Interviewer: The target is a nuclear transport factor 2 family protein, with this sequence: MSDEKFQQANELNIQTPHAPWLVKFIDIYQRLSIDNLHLLAELYHQDITFIDPMHKLNGFEQLAHYFDGLYQQLSYCEFTIEQVIAEENEAAIYWNMSYQHPRLNGGKIVNVQGSSHLKGCDDKVIFHRDYIDLGAMLYEQVPLLGRIIRFLKRRATNS

The starting design is a 71-residue minibinder: SESFFSELLALYLEAVLEAIRIIKESGADDDEIRELIEEVKEAMREWLEENGGEFKEIVEEFFEKLDEILN

Structure prediction before any mutation:
């Protein structure tokens, strides 16, 4: 009884009904893998504008190529949607990305927090901008910034 | 043709290069800069041993650019 009630409450709270384009996006995005990237065509408008810290992509063909290249590098990738703030045709989603790269981090899982600003049009996403914790993604694994900071501290105390 | 992670690393390494150039322009002498460069190179060699060969060329290019700071 209590477990069933708790499950039902969680489904209502986590997956609050939203516009159909957003419901579809959340479902498919969490299940993306190298083997099902053809599903991107169900999510994105032909005229999609996609932005992340590295790139601005215009049109579905550029987006599909980009996702294919990224997912080929990973042995594992899973997005977990943690929060959704939405209006009819606009949303902010907040997620955790768990990934494994064959060589980075000794092949161990890396967890990256981020968010996406989405706009819907014609039951598909026409605008998508990712805000990604790049420190967690890679830079904290590369041991250079600490050395520079310690050098600057040494200079400041010696001058 | 470049992988996502290689591009991300290259951006980071360019930011490190710029930080060191700024430190030199701010008045750090060549011996201080040389010491910093060698510490950075040592850290990257250790990192490369753990993270392997797909990043080797980017790291070697970074080392060349580091050496050019003192030219």

Where do they meet?

Designer: Every structure and binding outcome here is a computer prediction, not a measurement. The binder's three helices cover a largely hydrophobic site. On helix 1, F4 lies against target Y66, L70 and M137, while F5 sits among target Q73, L74, Y99, H101, L104 and M137. Binder L8 and Y12 continue that face toward target Y139 and L144. Helix 2 follows the target from V142 to R155, a stretch mixing nonpolar side chains with arginines, and helix 3 begins beside the target loop holding H101, R103 and L104.

Interviewer: What does E39D/F55L do?

Designer: It is predicted to be harmless but brings no gain, so the starting design remains the baseline. Shortening the acid on helix 2 moves its salt bridge from target R154 to R147. On helix 3, leucine only grazes target L104, where phenylalanine rests against it, and binder E54 trades a hydrogen bond to target H101 for a salt bridge with R103. The gains and losses may cancel.

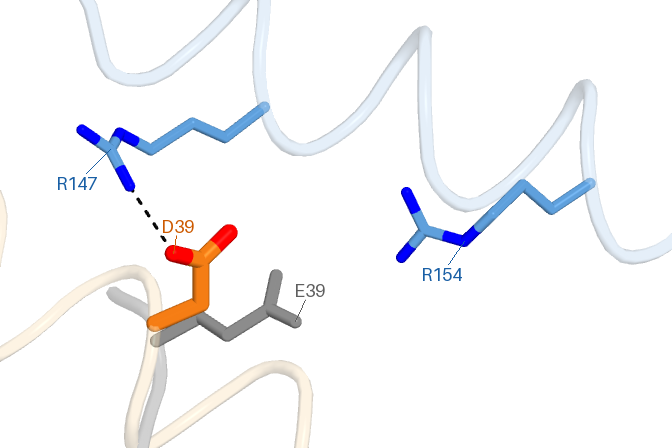
E39D is shown near target R147 and R154, with the old side chain gray, the new one orange and target residues blue. In every panel, a dashed line is a polar contact in that particular model; the text follows the consensus of the predictions, so the two can differ.

Interviewer: How about F5Q/L11Y, both on helix 1?

Designer: That variant is predicted to impair binding. Glutamine replaces the ring nestled among target L74, Y99 and L104, and tyrosine adds bulk beside target M54. No reliable pose emerges, so the new contacts are unknown. Losing the ring's nonpolar surface is a plausible cause, though either substitution could contribute.

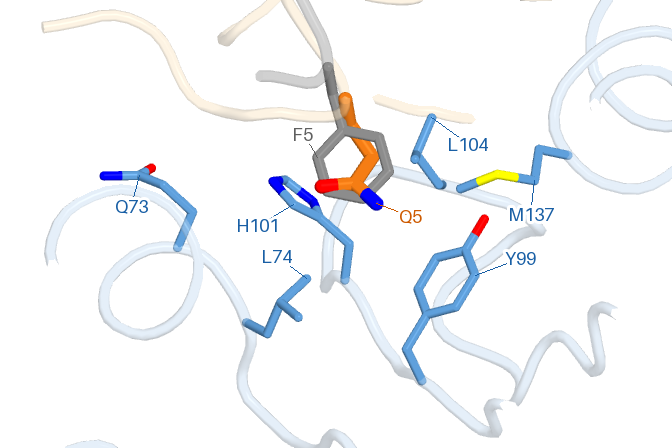
F5Q is shown among target L74, Y99, H101 and L104.

Interviewer: And F4Y/Y12D on the same helix?

Designer: The calculation disfavors it and cannot place it with confidence. F4Y adds a hydroxyl to the ring facing target Y66, L70 and M137. Y12D puts a short acid where tyrosine covers target Y139, V142 and L144 and hydrogen bonds to the L145 backbone. Burying a charge there is probably costly, but the hydroxyl may matter too.

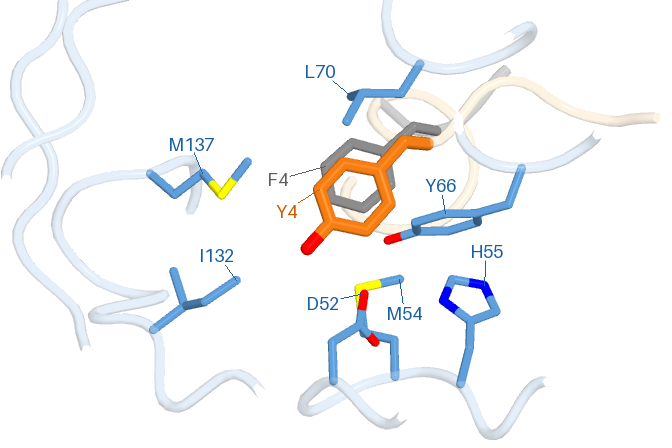
F4Y appears with target M54, Y66, L70 and M137.

Interviewer: What happens with E32Q/E50D on helix 2?

Designer: Predicted binding is about the same, and the baseline stays. Glutamine keeps the contact that E32 makes with target F151 but gives up the salt bridge to R155. Either acid at position 50 merely brushes target R103. This suggests the R155 bridge is dispensable, as salt bridges exposed to water often are.

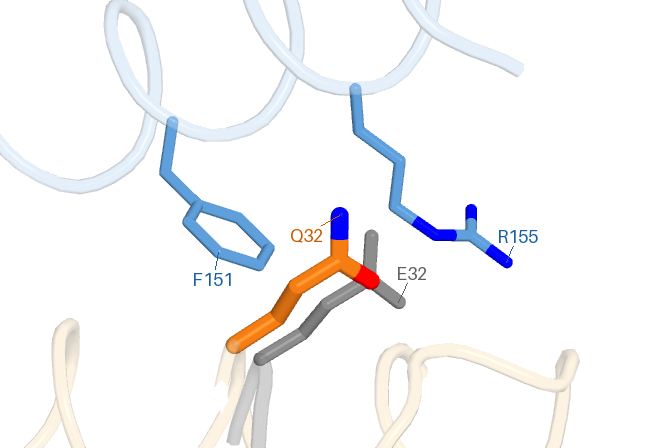
E32Q is drawn beside target F151 and R155.

Interviewer: What about F5E/L9R/E54R/F55L?

Designer: The combination is predicted to be harmful. On helix 1, charges replace the ring near target L74 and Y99 and the leucine touching target V142. On helix 3, the hydrogen bond partner of target H101 reverses its charge, and the side chain against L104 shrinks. Without a dependable structure, I can only infer that the nonpolar patches suit charges poorly.

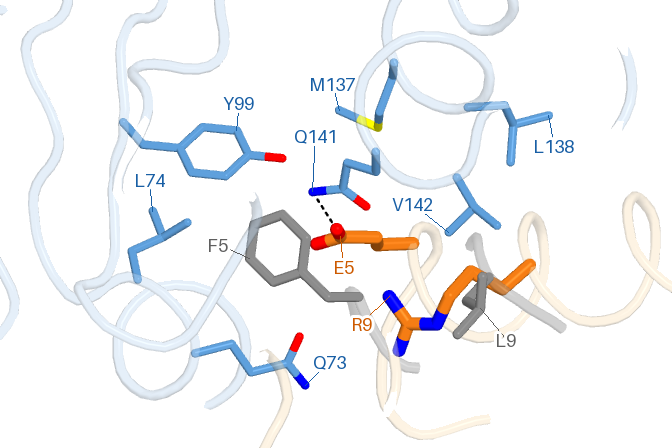
F5E and L9R are shown with target L74, Y99, M137 and V142.

Interviewer: How does L8F/E39A/A43G/E50N fare?

Designer: It is disfavored, and its placement is uncertain. Binder L8 fits among target M54, L134, M137, L138 and Y139, where a rigid ring may be too large. On helix 2, alanine cannot keep the salt bridge to target R154, and glycine removes the methyl touching P143 and R147. Position 50 is peripheral, but the others all offer possible explanations.

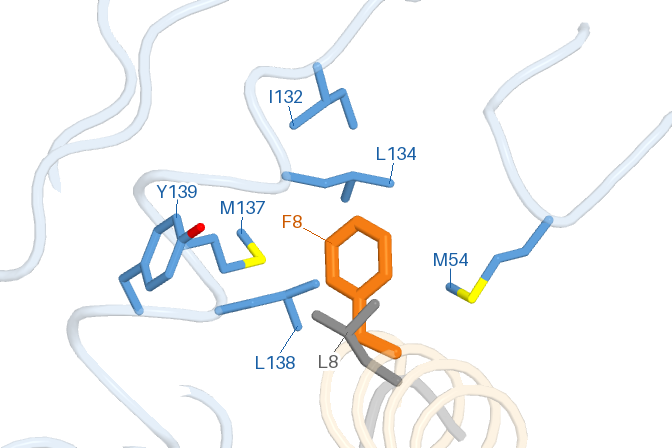
L8F is drawn among target M54, L134, M137, L138 and Y139.

Interviewer: And E7S/L8F/L36Y/G53S?

Designer: Binding is expected to weaken, with no trustworthy pose to inspect. Besides enlarging L8, this variant shortens the side chain that hydrogen bonds to target H55, puts a larger, more polar residue against F151, and replaces a glycine near R103. L8F recurs, which makes it a suspect without isolating it.

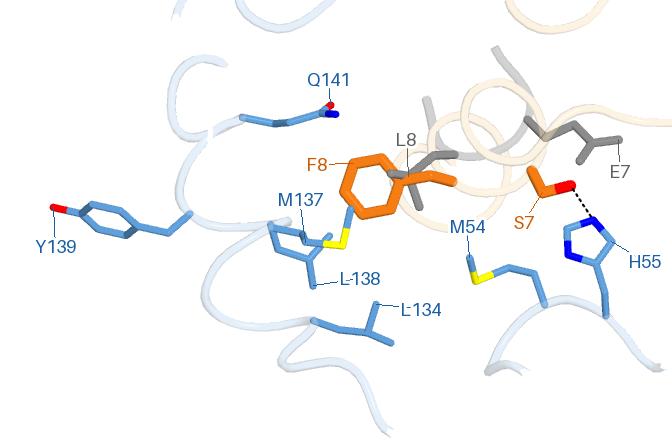
L8F and E7S appear with target M54, H55, L134 and Y139.

Interviewer: What comes of F4L/L9I/E32D/V40A?

Designer: These substitutions are predicted to impair binding. They shrink the side chains facing target L70, R155 and L144, and change the branching of the one against V142. The resulting geometry is unresolved, but keeping each residue's chemical class may not be enough when its reach and shape change.

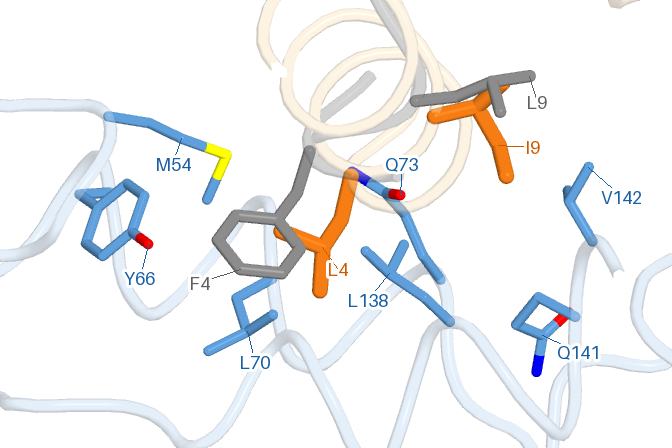
F4L and L9I are shown near target Y66, L70, L138 and V142.

Interviewer: What does F4D/L13I give?

Designer: It is predicted to be harmful and has no well-defined pose. Binder L13, on helix 1, only skims target L144, whereas F4 is well engaged with target Y66, L70 and M137. Aspartate seems the likelier problem, since it removes the ring and brings a charge to a nonpolar surface.

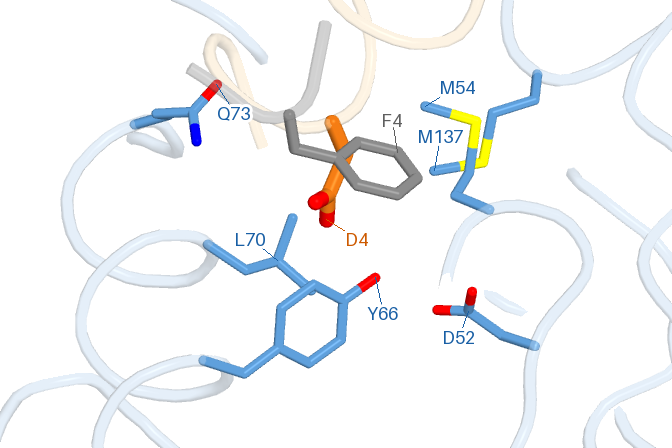
F4D is laid onto the earlier design's pose, beside target Y66, L70 and M137.

Interviewer: And F4I/E54T?

Designer: The calculation disfavors this pair, leaving its contacts uncertain. Isoleucine is hydrophobic, but its branched shape may not cover target Y66 and L70 as a flat ring does. On helix 3, threonine may also be too short to keep the hydrogen bond from E54 to target H101.

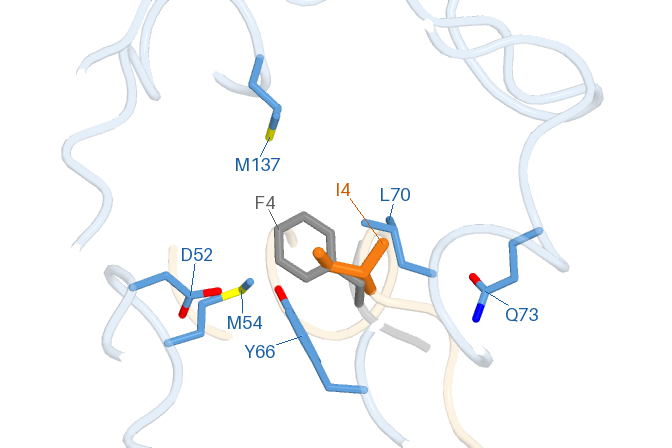
F4I is drawn with target Y66, L70, Q73 and M137.

Interviewer: How does L8F/A28S do?

Designer: Predicted binding falls, and the binder cannot be placed reliably. A28S adds a hydroxyl to a loop residue touching target R155. Every variant carrying L8F is disfavored, which fits the idea that the space between target M54, L134 and M137 suits leucine, although L8F never appears alone.

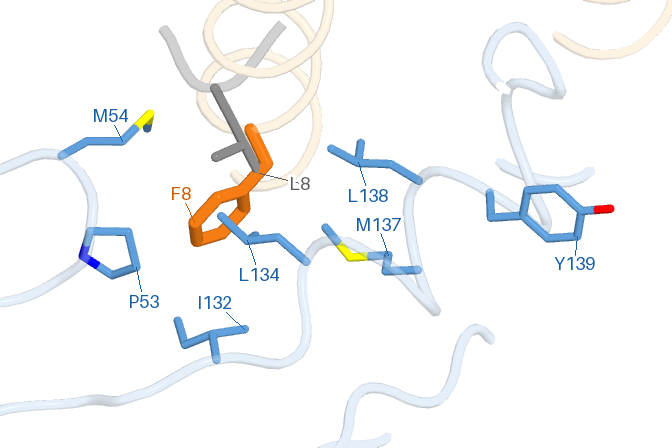
L8F appears beside target M54, I132, L134 and M137.

Interviewer: What about L36I/V40A/A43Q/N51K, all on helix 2?

Designer: That set is predicted to be harmful. It reshapes the residue against target F151, trims the one against L144, and enlarges the one beside P143 and R147. Lysine also replaces the asparagine that hydrogen bonds to the target N105 backbone, bringing positive charge near R103. With no credible pose, I cannot separate these effects.

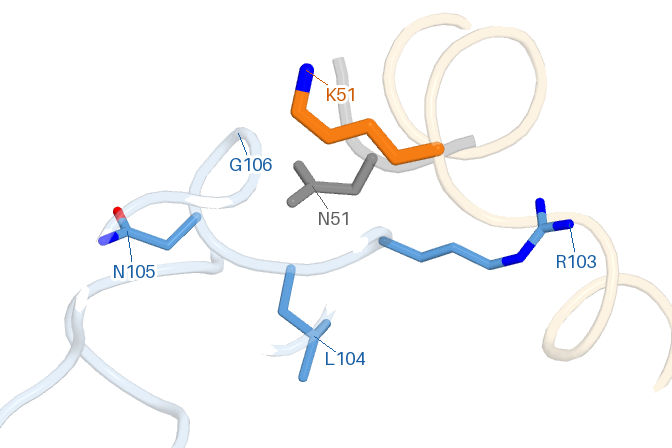
N51K is shown with target R103, L104, N105 and G106.

Interviewer: And F4L/E39L?

Designer: It is disfavored, so the starting design is still the baseline. The new arrangement is unclear, but leucine offers less surface to target Y66 and L70 at position 4 and cannot form the salt bridge to R154 at position 39. Either loss could account for the result.

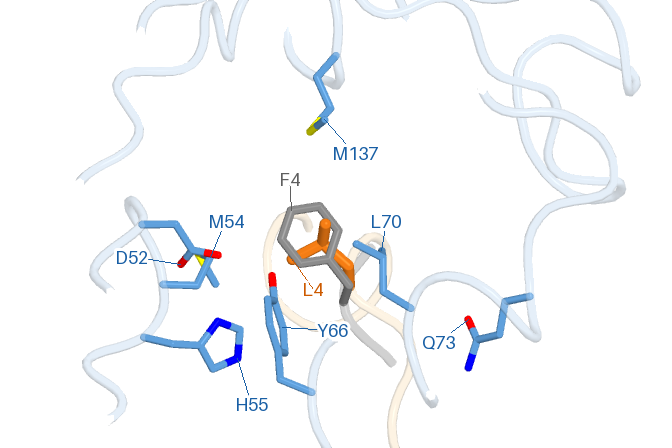
F4L is drawn near target M54, Y66, L70 and M137.

Interviewer: What happens with L11R/F55W?

Designer: This variant is predicted to improve binding and becomes the baseline. Arginine keeps the leucine's contact with target M54 and adds a hydrogen bond to the P53 backbone. Where phenylalanine meets just target L104, tryptophan spreads across H101, R103 and L104 and hydrogen bonds to the R103 backbone. Both new side chains combine nonpolar surface with a hydrogen bond donor, which may outweigh losses elsewhere, such as binder L9 leaving target V142. Neither can take sole credit.

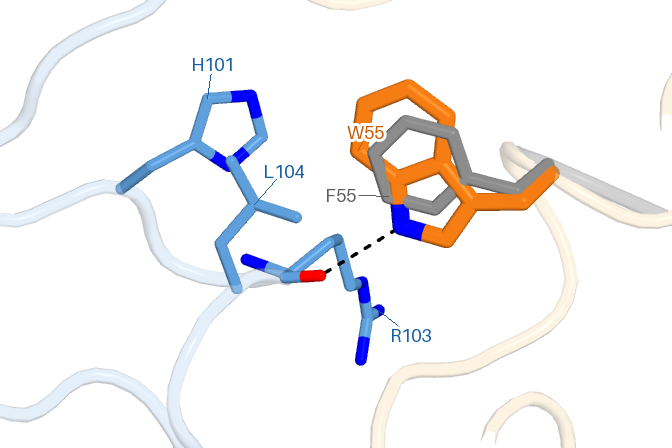
F55W is shown beside target H101, R103 and L104.

Interviewer: On that baseline, what does E39D/M44A do?

Designer: It is predicted to be helpful, and both helix 2 substitutions carry forward. Aspartate exchanges the salt bridge to target R154 for bridges to R147 and R150. Alanine gives up most of the methionine's contact with target V142 and L144, while binder L9 regains V142 and binder A43 regains R147. The shorter acid may sit better between the arginines, or the smaller residue 44 may let the helices settle. E39D brings no gain alongside F55L, so any benefit from it may depend on context.

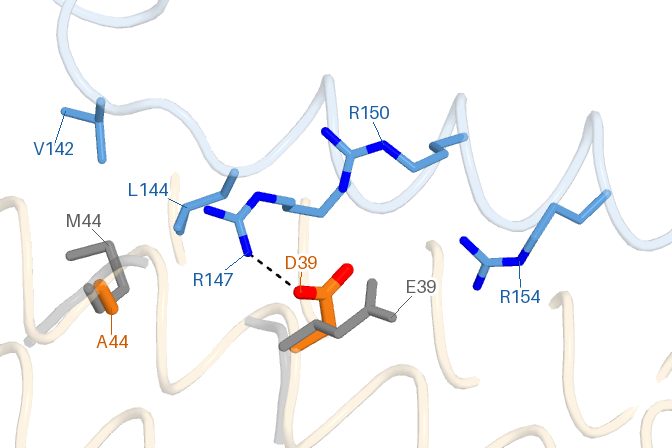
E39D and M44A appear with target V142, L144, R147, R150 and R154.

Interviewer: How about F4M/F5M/A28P/V40T?

Designer: The calculation strongly disfavors it and finds no convincing pose. Flexible methionines replace the rings against target L70, Y99 and M137, proline constrains the binder loop near target R155, and threonine brings a hydroxyl toward target L144. Losing both rings plausibly explains much of the drop, since every variant that replaces either one fares worse.

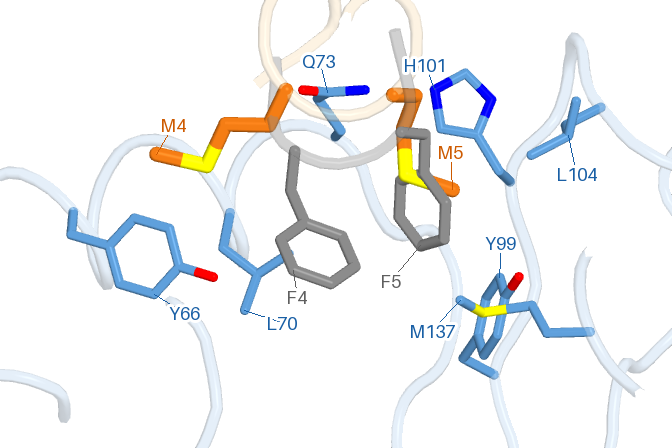
F5M and F4M are drawn among target Y66, L70, Y99, L104 and M137.

Interviewer: And S3T/A15M/A19I/A28V?

Designer: That variant is favored and becomes the new baseline. On helix 1, alanines with little or no target contact give way to M15, which reaches target Y139, and I19, which rests on I148. Binder I20 also meets I148, though V40 loses target L144. In the loops, T3 and V28 keep the existing contacts with target Q73 and R155. Fuller nonpolar coverage along helix 1 is the likely reason, but no substitution is isolated.

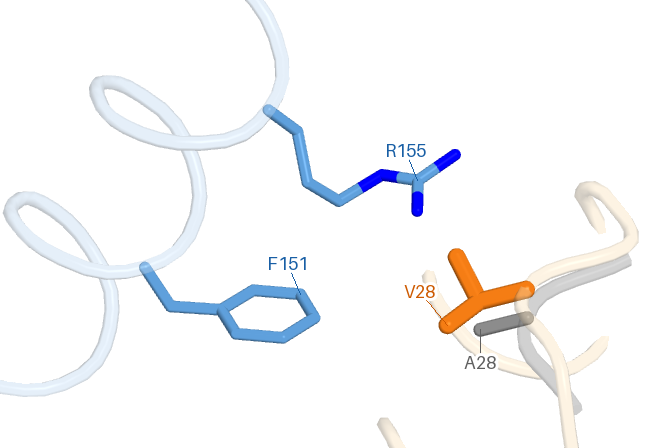
A28V is shown near target F151 and R155.

Interviewer: What comes of E2S/A43F/A44R/F62A?

Designer: It is predicted to impair binding severely. Binder A43 touches target R147, and phenylalanine extends that to V142, P143 and L144, but nearby binder W47 loses target L104 and its hydrogen bond to the Q141 backbone. F62A removes a helix 3 contact with target L144. R44 loses even the alanine's faint touch there, and position 2 has no lasting contact either way. The new ring may displace W47, while R44 and A62 may disturb the binder's own packing.

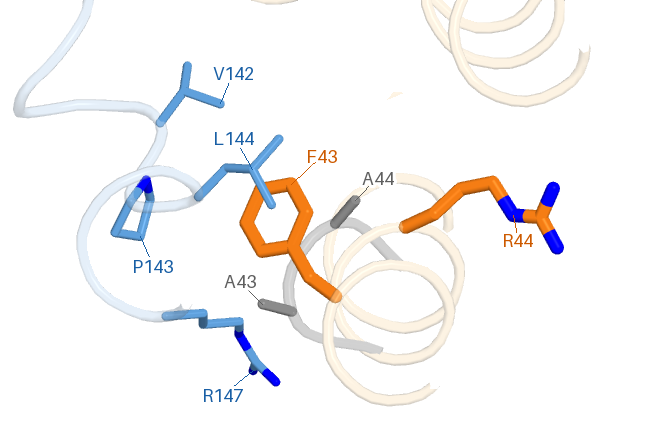
A43F and A44R appear beside target V142, P143, L144 and R147.

Interviewer: How does L13Y/A43G fare?

Designer: It is predicted to be very harmful, and the baseline holds. Tyrosine makes fuller contact with target L144 than leucine does, but glycine hardly reaches R147, which alanine rests against. Binder W47 also loses target P143, and I20 loses target I148. These contacts may not explain so large a drop; glycine's tendency to loosen helices could contribute.

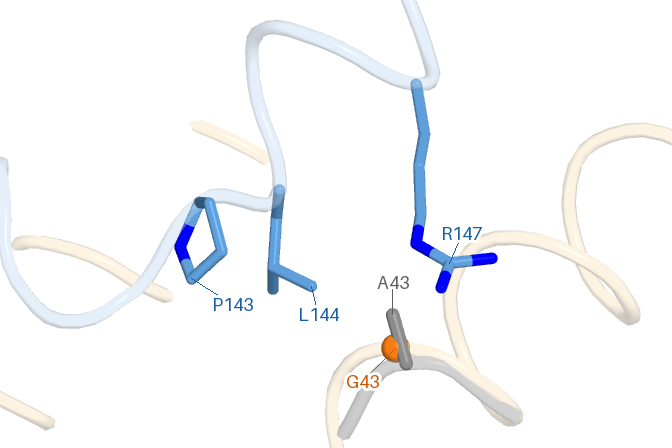
A43G is drawn with target P143, L144 and R147.

Interviewer: Which design is best overall?

Designer: The one carrying S3T/L11R/A15M/A19I/A28V/E39D/M44A/F55W. It is predicted to bind far better than the start, with a confidently modelled interface. Its sequence is: SETFFSELLARYLEMVLEIIRIIKESGVDDDEIRELIEDVKEAAREWLEENGGEWKEIVEEFFEKLDEILN

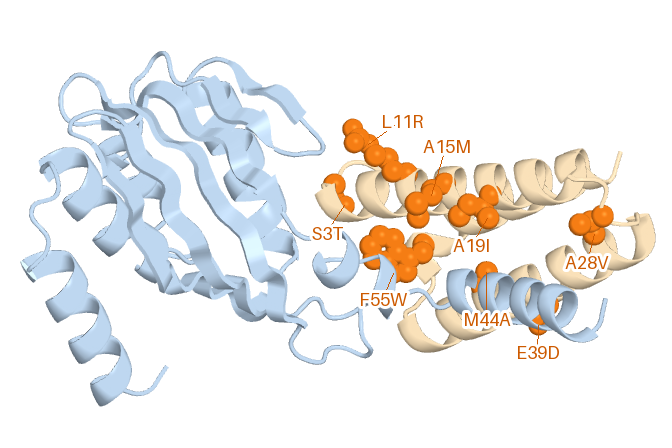
The whole final complex shows the target in pale blue and the binder in pale orange, with side chains that differ from the start as orange spheres.

Interviewer: What does this target want from a binder?

Designer: The predictions favor a long hydrophobic face on helix 1: phenylalanines at 4 and 5 against target L70, Y99 and M137, leucine at 8 beside target L134, and tyrosine at 12 over target Y139 to L145. Larger nonpolar residues at 15 and 19 extend that face to target I148.

Around it, they favor side chains that both pack and hydrogen bond to the target backbone, as binder R11 does near P53, W47 near Q141 and W55 near R103. On helix 2, they favor aspartate at 39 facing target R147 and R150, with alanines at 43 and 44.

They disfavor variants that replace F4 or F5, put phenylalanine at 8, bring charge into positions 4, 5, 9 or 12, or swap A43 for glycine or something bulky. Because the substitutions come in groups, each of these preferences is an inference about what the target is predicted to accept.